# Reviewing a nanobody against TsaB

The surface this nanobody covers on TsaB, from Candidatus Kuenenbacteria, spans the edge of a sheet, a neighboring helix and the loop that follows it, mixing hydrophobic side chains with lysine and arginine. TsaB is the dimerization subunit of the tRNA threonylcarbamoyltransferase complex.

Target sequence: MILFINTASSENITLALLDGKGEILVKKKIAAKYKQSEKLLVGIDRLMGGRKNLKKLIGIIAVKGPGSFTALRIGITTANTMAFGLRIPVVGVTDGLLEKLIKEGVSNLKKAKVGNYVMPEYGAEPNITTKKQ

Starting nanobody: QVQLQESGGGLVQPGGSLRLSCAASGSFISAYTMGWYRQAPGKQREQVATINFLGLTNYADSVKGRFTISRDNAKNTVYLQMNSLKPEDTAVYYCNAARDTDDLGLDESWGQGTQVTVSS

Structure prediction before any mutation:
């Protein structure tokens, strides 16, 4: 299974589990205006049916930007730490439509090496339309 | 709300087996994490086994390798196969159905429980 993590929004966390082909098995959106780190970990634990099942992961896809710097760092750090502990690849994708992000992430995982880390994408400032979403 | 009814409890000798069933009504269990919990007299309720909506399982260390949780979404039913039963397994066993709220709260339903007694 592949874990998808999107914490680009300061208001929501999006998690998904994918099969090896990138098909969505389950998707969850979590309200997370605060306590994002705690909610991310609880959300992953519940999605996986317990921490013992993390070993079933073969890769992690993390959104690296654009978005809230604090929120992105939470998702990226969690993804990198899990990938390190599980000895699996992790890749970054840029925020956009979920289906596109998944296709990009799955493609990148095929080329990824264990031990590489996702870095935040510090690009242009968020536009005012982002706040209305 | 989902309504839950356990069955299959009873008296069994050490080393014996029982199969618990949990029949659900009022809602489909397909979106729920289903679980079995137990409470012995004078103790707090503890998790025995869970099976989430993807079929991923988690077991208490004390029952791992002896108990098996399974679900049949078509029959709206969850099972606990209990093998190699020990006197320590004596408890009231409760079925649980849980799903996350938007803020990671739990929307839970509990059965009334079924007694399992392991004694010579």
């Amino acid at each position: 299974m592949i874990l998808f993590i999107n914490t680009a929004s300061s208001e929501n966390i999006t998690l998904a589990l994918l099969d090896g082909k990138g098909e969505i098995l389950v998707k969850k959106k979590i309200a997370a205006k605060y306590k994002q780190s705690e909610k991310l970990l609880v959300g992953i634990d519940r999605l996986m049916g317990g921490r013992k099942n993390l070993k079933k992961l073969i890769g992690i896809i993390a959104v690296k930007g654009p978005g809230s710097f604090t929120a992105l760092r939470i998702g990226i750090t969690t993804a990198n730490t899990m990938a390190f502990g599980l000895r699996i690849p992790v890749v970054g994708v840029t925020d956009g439509l979920l289906e596109k992000l998944i296709k990009e992430g799955v493609s990148n995982l095929k080329k990824a090496k264990v031990g590489n880390y996702v870095m935040p994408e510090y690009g242009a400032e968020p536009n005012i339309t982002t706040k209305k979403q | 709300q989902v309504q839950l009814q356990e069955s299959g409890g009873g008296l069994v000798q050490p080393g014996g087996s029982l199969r618990l069933s949990c029949a659900a009504s009022g809602s489909f269990i397909s979106a729920y994490t289903m679980g079995w919990y137990r409470q012995a007299p004078g103790k707090q309720r503890e998790q025995v086994a869970t099976i989430n909506f993807l079929g991923l399982t988690n077991y208490a260390d004390s029952v791992k390798g002896r108990f098996t949780i399974s679900r049949d979404n078509a029959k709206n039913t969850v099972y606990l196969q209990m093998n190699s039963l020990k006197p320590e397994d004596t408890a009231v066993y409760y079925c649980n159905a849980a799903r996350d709220t938007d803020d990671l709260g739990l929307d839970e339903s509990w059965g009334q429980g079924t007694q399992v007694t392991v004694s010579s």

All structures and binding outcomes here are computed predictions, not measurements. Numbering runs sequentially along each chain and follows no antibody scheme.

At the start, the binder's CDR2 lies against the target's M1, L25, V26 and the stretch from L47 to K56. CDR3 reaches the target's K28, I30, A31, K39, V42 and R46. Each design changes the running best and is compared with it.

## Design 1: N58->D and D103->S

The binder's N58, in CDR2, grazes the target's G49, G50 and K52, while D103, in CDR3, lightly touches the target's A31 and K39. With both changes, predicted binding drops sharply, and no reliable pose emerges. Removing an acid near the target's K39 may be costly, as may adding one beside its loop backbone, but the effects cannot be separated. Neither change is kept.

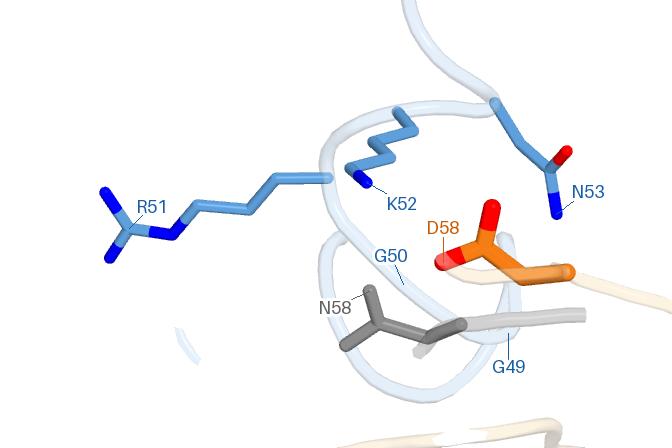
N58->D near the target's G49, G50, R51, K52 and N53, with the old side chain gray, the new one orange and target residues blue. Only one of the repeated predictions is pictured each time, with dashes for its possible hydrogen bonds; the text counts only contacts that most of the models share.

## Design 2: F53->V and D102->Y

In CDR2, F53 rests on the target's V26 and L47. In CDR3, D102 forms a backbone-to-backbone hydrogen bond with the target's A31. The pair is predicted to enhance affinity and enters the running best.

Y102 keeps that bond and adds packing against the target's K29, I30 and A31, while V53 only brushes V26. A ring covering the strand is a plausible source of the gain, though this design does not isolate it.

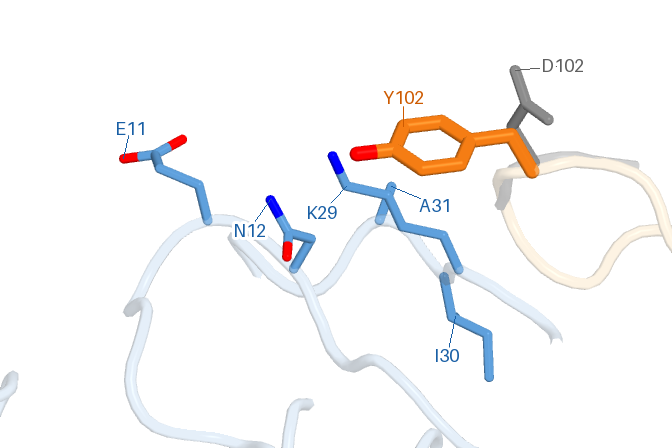
D102->Y beside the target's E11, N12, K29, I30 and A31.

## Design 3: L56->F and N58->Y

CDR2's L56 nestles among the target's M1, M48, N53 and K56, and N58 skims the target's G49, G50 and K52. The pair is computed to be strongly unfavorable and is dropped. Its placement is uncertain, so new contacts cannot be read. Either ring may be too bulky here.

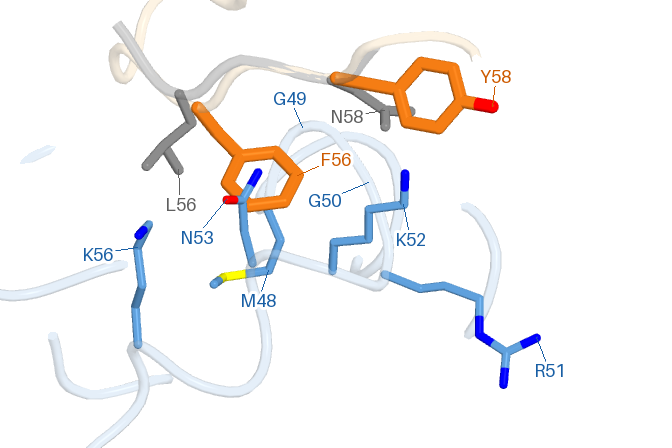
L56->F and N58->Y overlaid on the earlier pose, near the target's M48, G49, G50, K52, N53 and K56.

## Design 4: Y102->N

The binder's Y102 lies along the target's K29, I30 and A31. Once it becomes asparagine, the binder is expected to grip far more loosely than the running best, and it finds no dependable pose. Lost ring packing is the likely cause, although the similarly small aspartate allowed a pose in the starting sequence. Tyrosine stays.

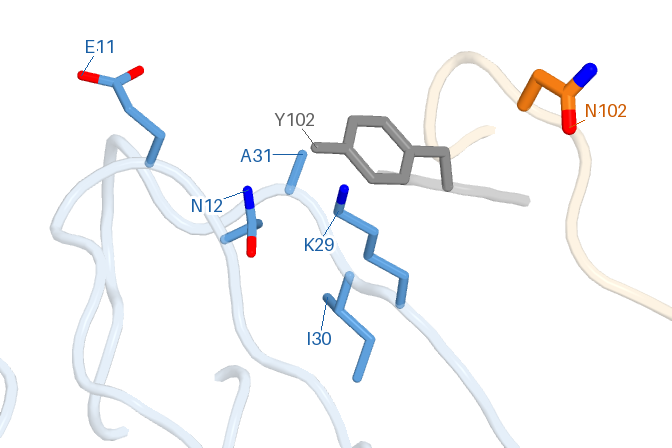
Y102->N overlaid on the earlier pose, beside the target's E11, N12, K29, I30 and A31.

## Design 5: N52->T

N52, in CDR2, hydrogen-bonds to the backbone of the target's L47 and leans on G49. With threonine there, predicted binding rises, and the change is carried forward.

T52 makes only glancing contact with the target's R46, L47, M48 and G49, and the hydrogen bond is gone, so contacts do not explain the gain. A compact, branched side chain might help set the shape of CDR2.

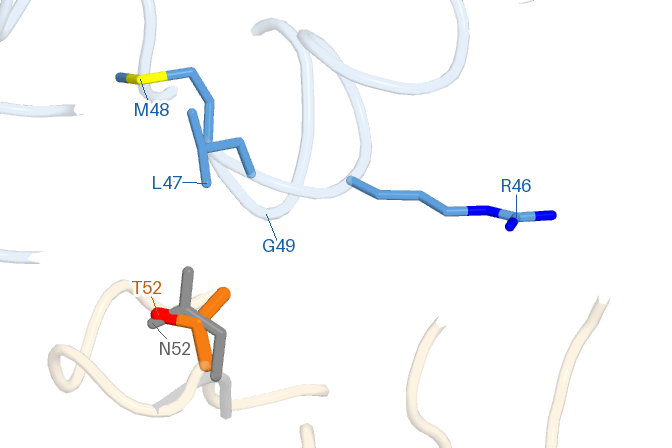
N52->T next to the target's R46, L47, M48 and G49.

## Design 6: Y102->R and L106->F

Within CDR3, Y102 covers the target's K29 to A31, and L106 rests against the target's R46. The prediction marks this pair as strongly affinity-reducing, with no trustworthy pose, and it is discarded. Arginine brings positive charge toward an already basic surface, and phenylalanine may crowd R46; either could be responsible.

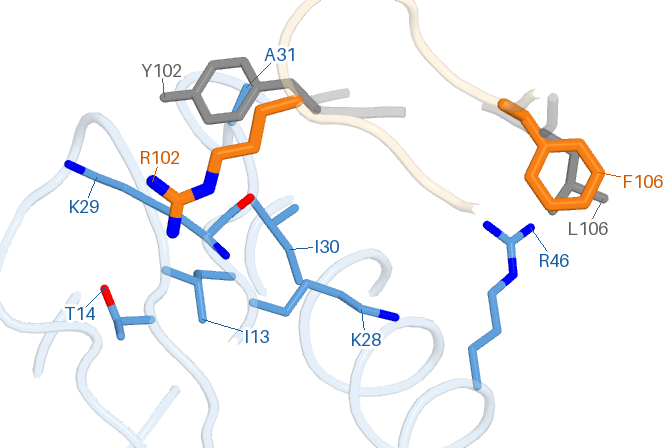
Y102->R and L106->F overlaid on the earlier pose, near the target's K28, K29, I30, A31 and R46.

## Design 7: N58->S, D103->S and L106->Y

The binder's N58 and D103 lightly touch the target's G49 loop and K39 region respectively, while L106 leans on the target's R46. Together the changes are modelled as highly unfavorable, and none is kept. No convincing complex forms. D103->S also appears in design 1, and a ring at 106 in design 6, so both are suspects, though neither is tested alone.

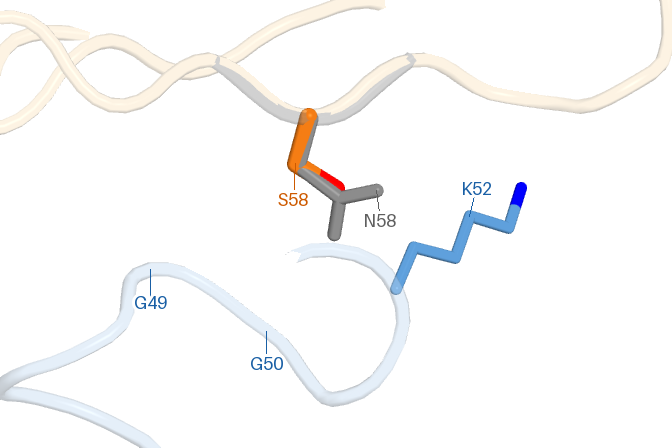
N58->S overlaid on the earlier pose, near the target's G49, G50 and K52.

## Design 8: R99->K

R99, in CDR3, has no lasting contact with the target. With lysine in its place, the binder is expected to hold about as tightly as the running best. K99 also stays clear of the target and preserves the charge, which probably explains the indifference. Arginine is retained.

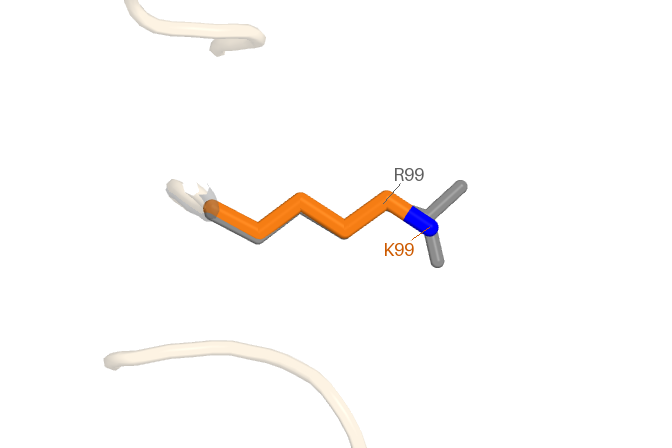
R99->K, with no target residue close enough to be drawn.

## Design 9: Y102->F

The binder's Y102 packs along the target's K29 to A31 and bonds to the A31 backbone. When phenylalanine replaces it, predicted binding drops, so tyrosine remains.

F102 makes the same contacts, which therefore do not explain the loss. The decline is milder than with asparagine, suggesting that the ring does much of the work and the hydroxyl adds something, perhaps by suiting a partly exposed site.

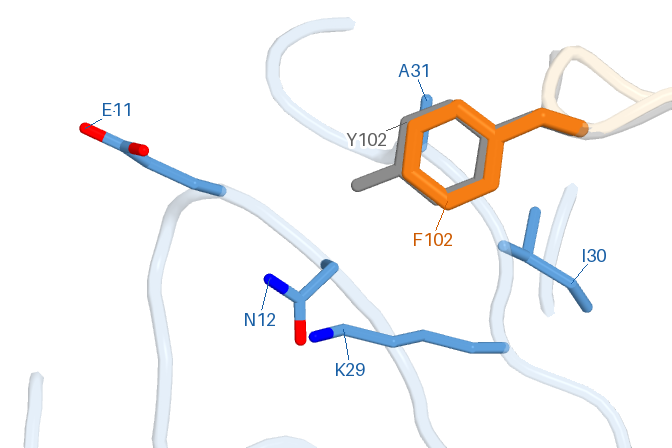
Y102->F beside the target's E11, N12, K29, I30 and A31.

## Design 10: F28->P

The binder's F28 sits in CDR1 without steady target contact. The change is computed to be affinity-neutral and is not adopted here. P28 makes no steady contact either, so this position apparently lies outside the interface and tolerates a stiffer backbone.

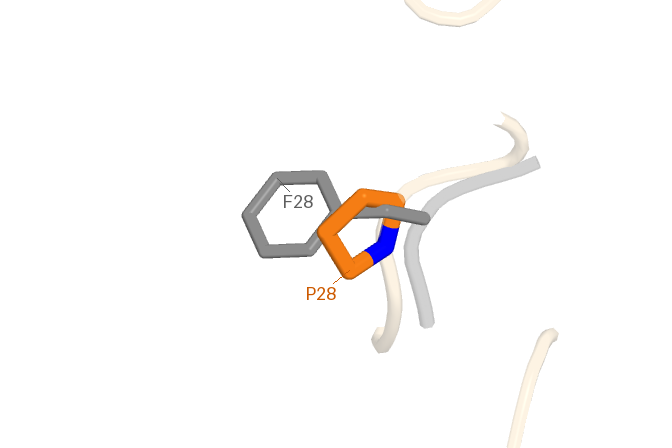
F28->P, with no target residue near enough to show.

## Design 11: L56->G

The binder's L56 fills the space among the target's M1, M48, N53 and K56. Glycine there is predicted to be very unfavorable, leaving no credible pose, and leucine stays. Removing the side chain probably empties a hydrophobic contact and loosens CDR2. This single change shows how much the modelled complex depends on position 56.

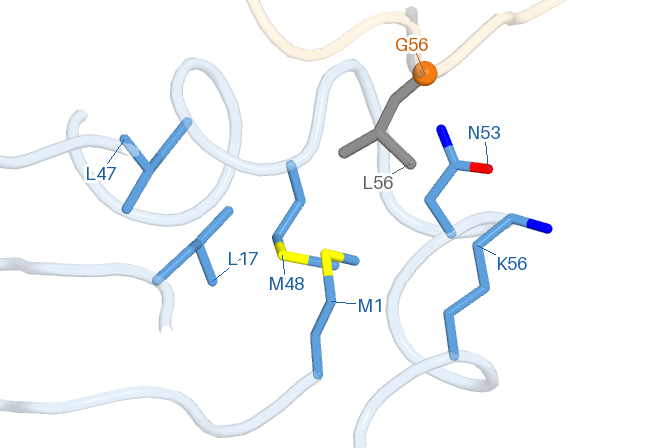
L56->G overlaid on the earlier pose, among the target's M1, L17, L47, M48, N53 and K56.

## Design 12: L54->V, D103->E and L104->S

CDR2's L54 contacts the target's L17, L25 and V26. In CDR3, D103 grazes the target's A31 and K39, while L104 packs against I30, K39, V42 and G43 and bonds through its backbone to R46. With all three changes, the expected grip is about that of the running best, which stands.

V54 retains the target's L25 and V26, and E103 just reaches A31. S104 gives up most of the leucine's contacts but keeps K39 and hydrogen-bonds to the A31 backbone. Elsewhere, the binder's V53 settles on V26, N58 bonds to the G49 backbone and Y102 reaches N12. Gains and losses may cancel.

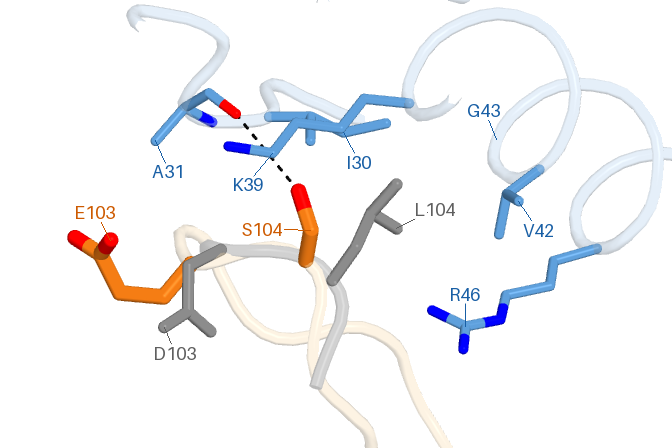
L104->S and D103->E near the target's I30, A31, K39, V42, G43 and R46.

## Design 13: F28->P, L54->V and G55->S

The binder's L54 lies on the target's L17, L25 and V26, whereas its F28 and G55 have no steady contact. Given these changes, predicted binding rises, and all three join the running best.

V54 trades the target's L17 for M1, V53 now packs against V26, and L104 loses G43. P28 and S55 remain off the target. Because F28->P is neutral alone, a reseated CDR2 is a plausible explanation, but no single change can be credited.

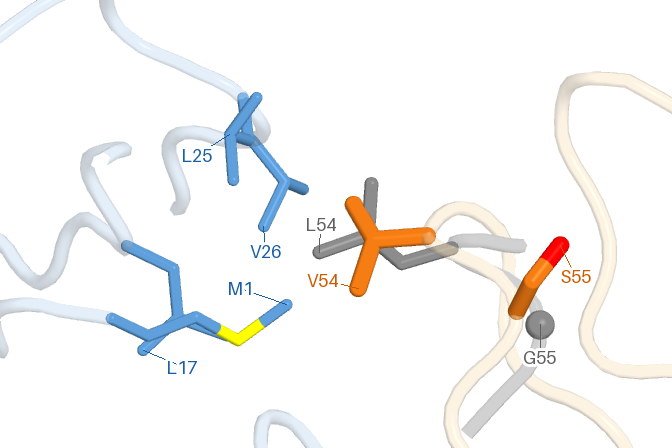
L54->V and G55->S near the target's M1, L17, L25 and V26.

## Design 14: T52->K and D100->E

The binder's T52 skims the target's R46 to G49. CDR3's D100 packs against the target's K28 and forms salt bridges with K28 and R46. This pair is predicted to reduce affinity severely, yields no reliable pose and is set aside. Lysine adds length and positive charge near R46, while glutamate keeps its charge but may overshoot the salt-bridge geometry. Either could account for the loss.

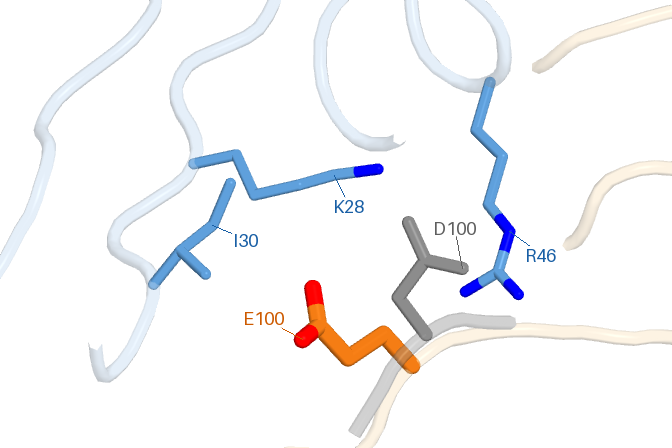
D100->E overlaid on the earlier pose, near the target's K28, I30 and R46.

## Design 15: Y102->S and D103->N

The binder's Y102 covers the target's K29 to A31, and in the running best D103 now forms a salt bridge with the target's K39. The combination is computed to be strongly unfavorable and is not kept.

S102 preserves the backbone bond to A31 but loses the packing, and N103 has no steady contact. The backbone bond apparently cannot compensate for losing both ring and charge.

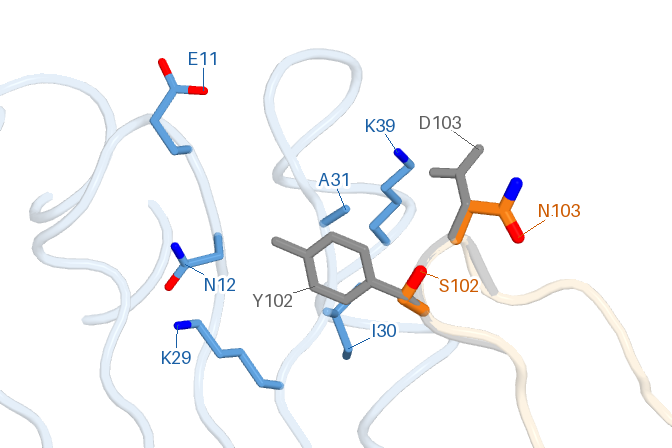
Y102->S and D103->N near the target's N12, K29, I30, A31 and K39.

## Design 16: T52->I, Y102->S and L104->Y

The binder's T52 brushes the target's R46 to G49, Y102 lies along K29 to A31, and L104 contacts I30, K39, V42 and R46. After these changes, the binder is expected to grip far more loosely, with no dependable pose, so the running best stands. Losing the ring at 102 fits earlier declines, though extra bulk at 52 or 104 may contribute.

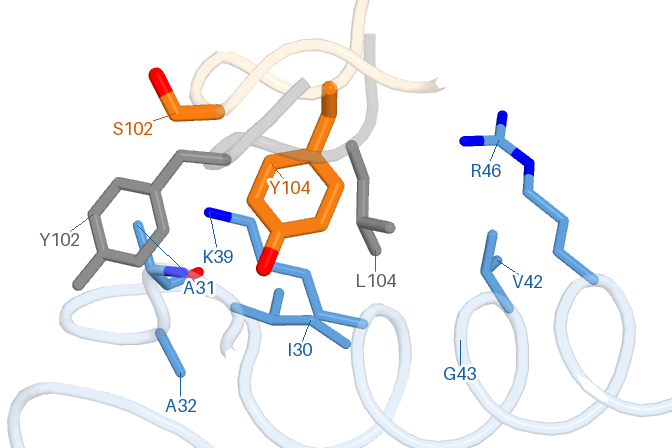
L104->Y and Y102->S overlaid on the earlier pose, near the target's I30, A31, K39, V42 and R46.

## What this target wants from a binder

The overall best is design 13, carrying F28->P, N52->T, F53->V, L54->V, G55->S and D102->Y. Its interface is modelled with confidence, and its predicted binding is far better than the start's.

Final sequence: QVQLQESGGGLVQPGGSLRLSCAASGSPISAYTMGWYRQAPGKQREQVATITVVSLTNYADSVKGRFTISRDNAKNTVYLQMNSLKPEDTAVYYCNAARDTYDLGLDESWGQGTQVTVSS

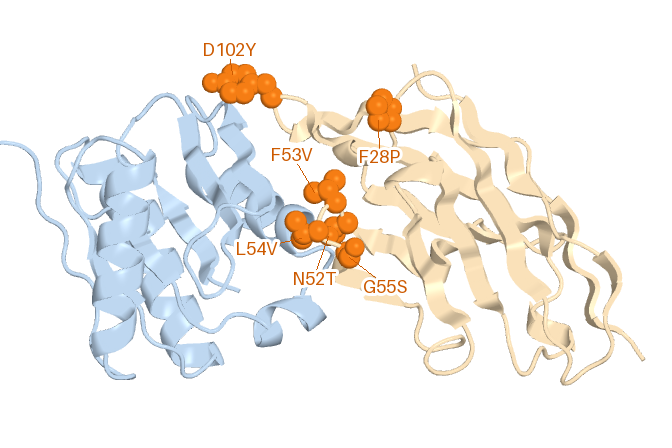
The whole final complex, with the target pale blue, the binder pale orange and side chains that differ from the start as orange spheres.

In CDR2, the predictions favor compact side chains: threonine at 52, valines at 53 and 54 against the target's M1, L25 and V26 patch, and above all leucine at 56 among the target's M1, M48, N53 and K56. The binder's T57 and N58 add hydrogen bonds to the target's N53 and G49.

In CDR3, they favor tyrosine at 102, packed along the target's K29 to A31, and aspartates at 100 and 103, paired with the target's K28, R46 and K39. Leucines at 104 and 106 cover the helix, although serine at 104 and glutamate at 103 are tolerated within one combination. Binder positions 28 and 99 accept the substitutions tried.

The predictions argue most clearly against glycine at 56 and against replacing the tyrosine at 102. Neutralizing 103, lengthening 100, placing positive charge at 52 or 102, and putting rings at 56, 58, 104 or 106 also look risky, but that evidence comes only from combined changes.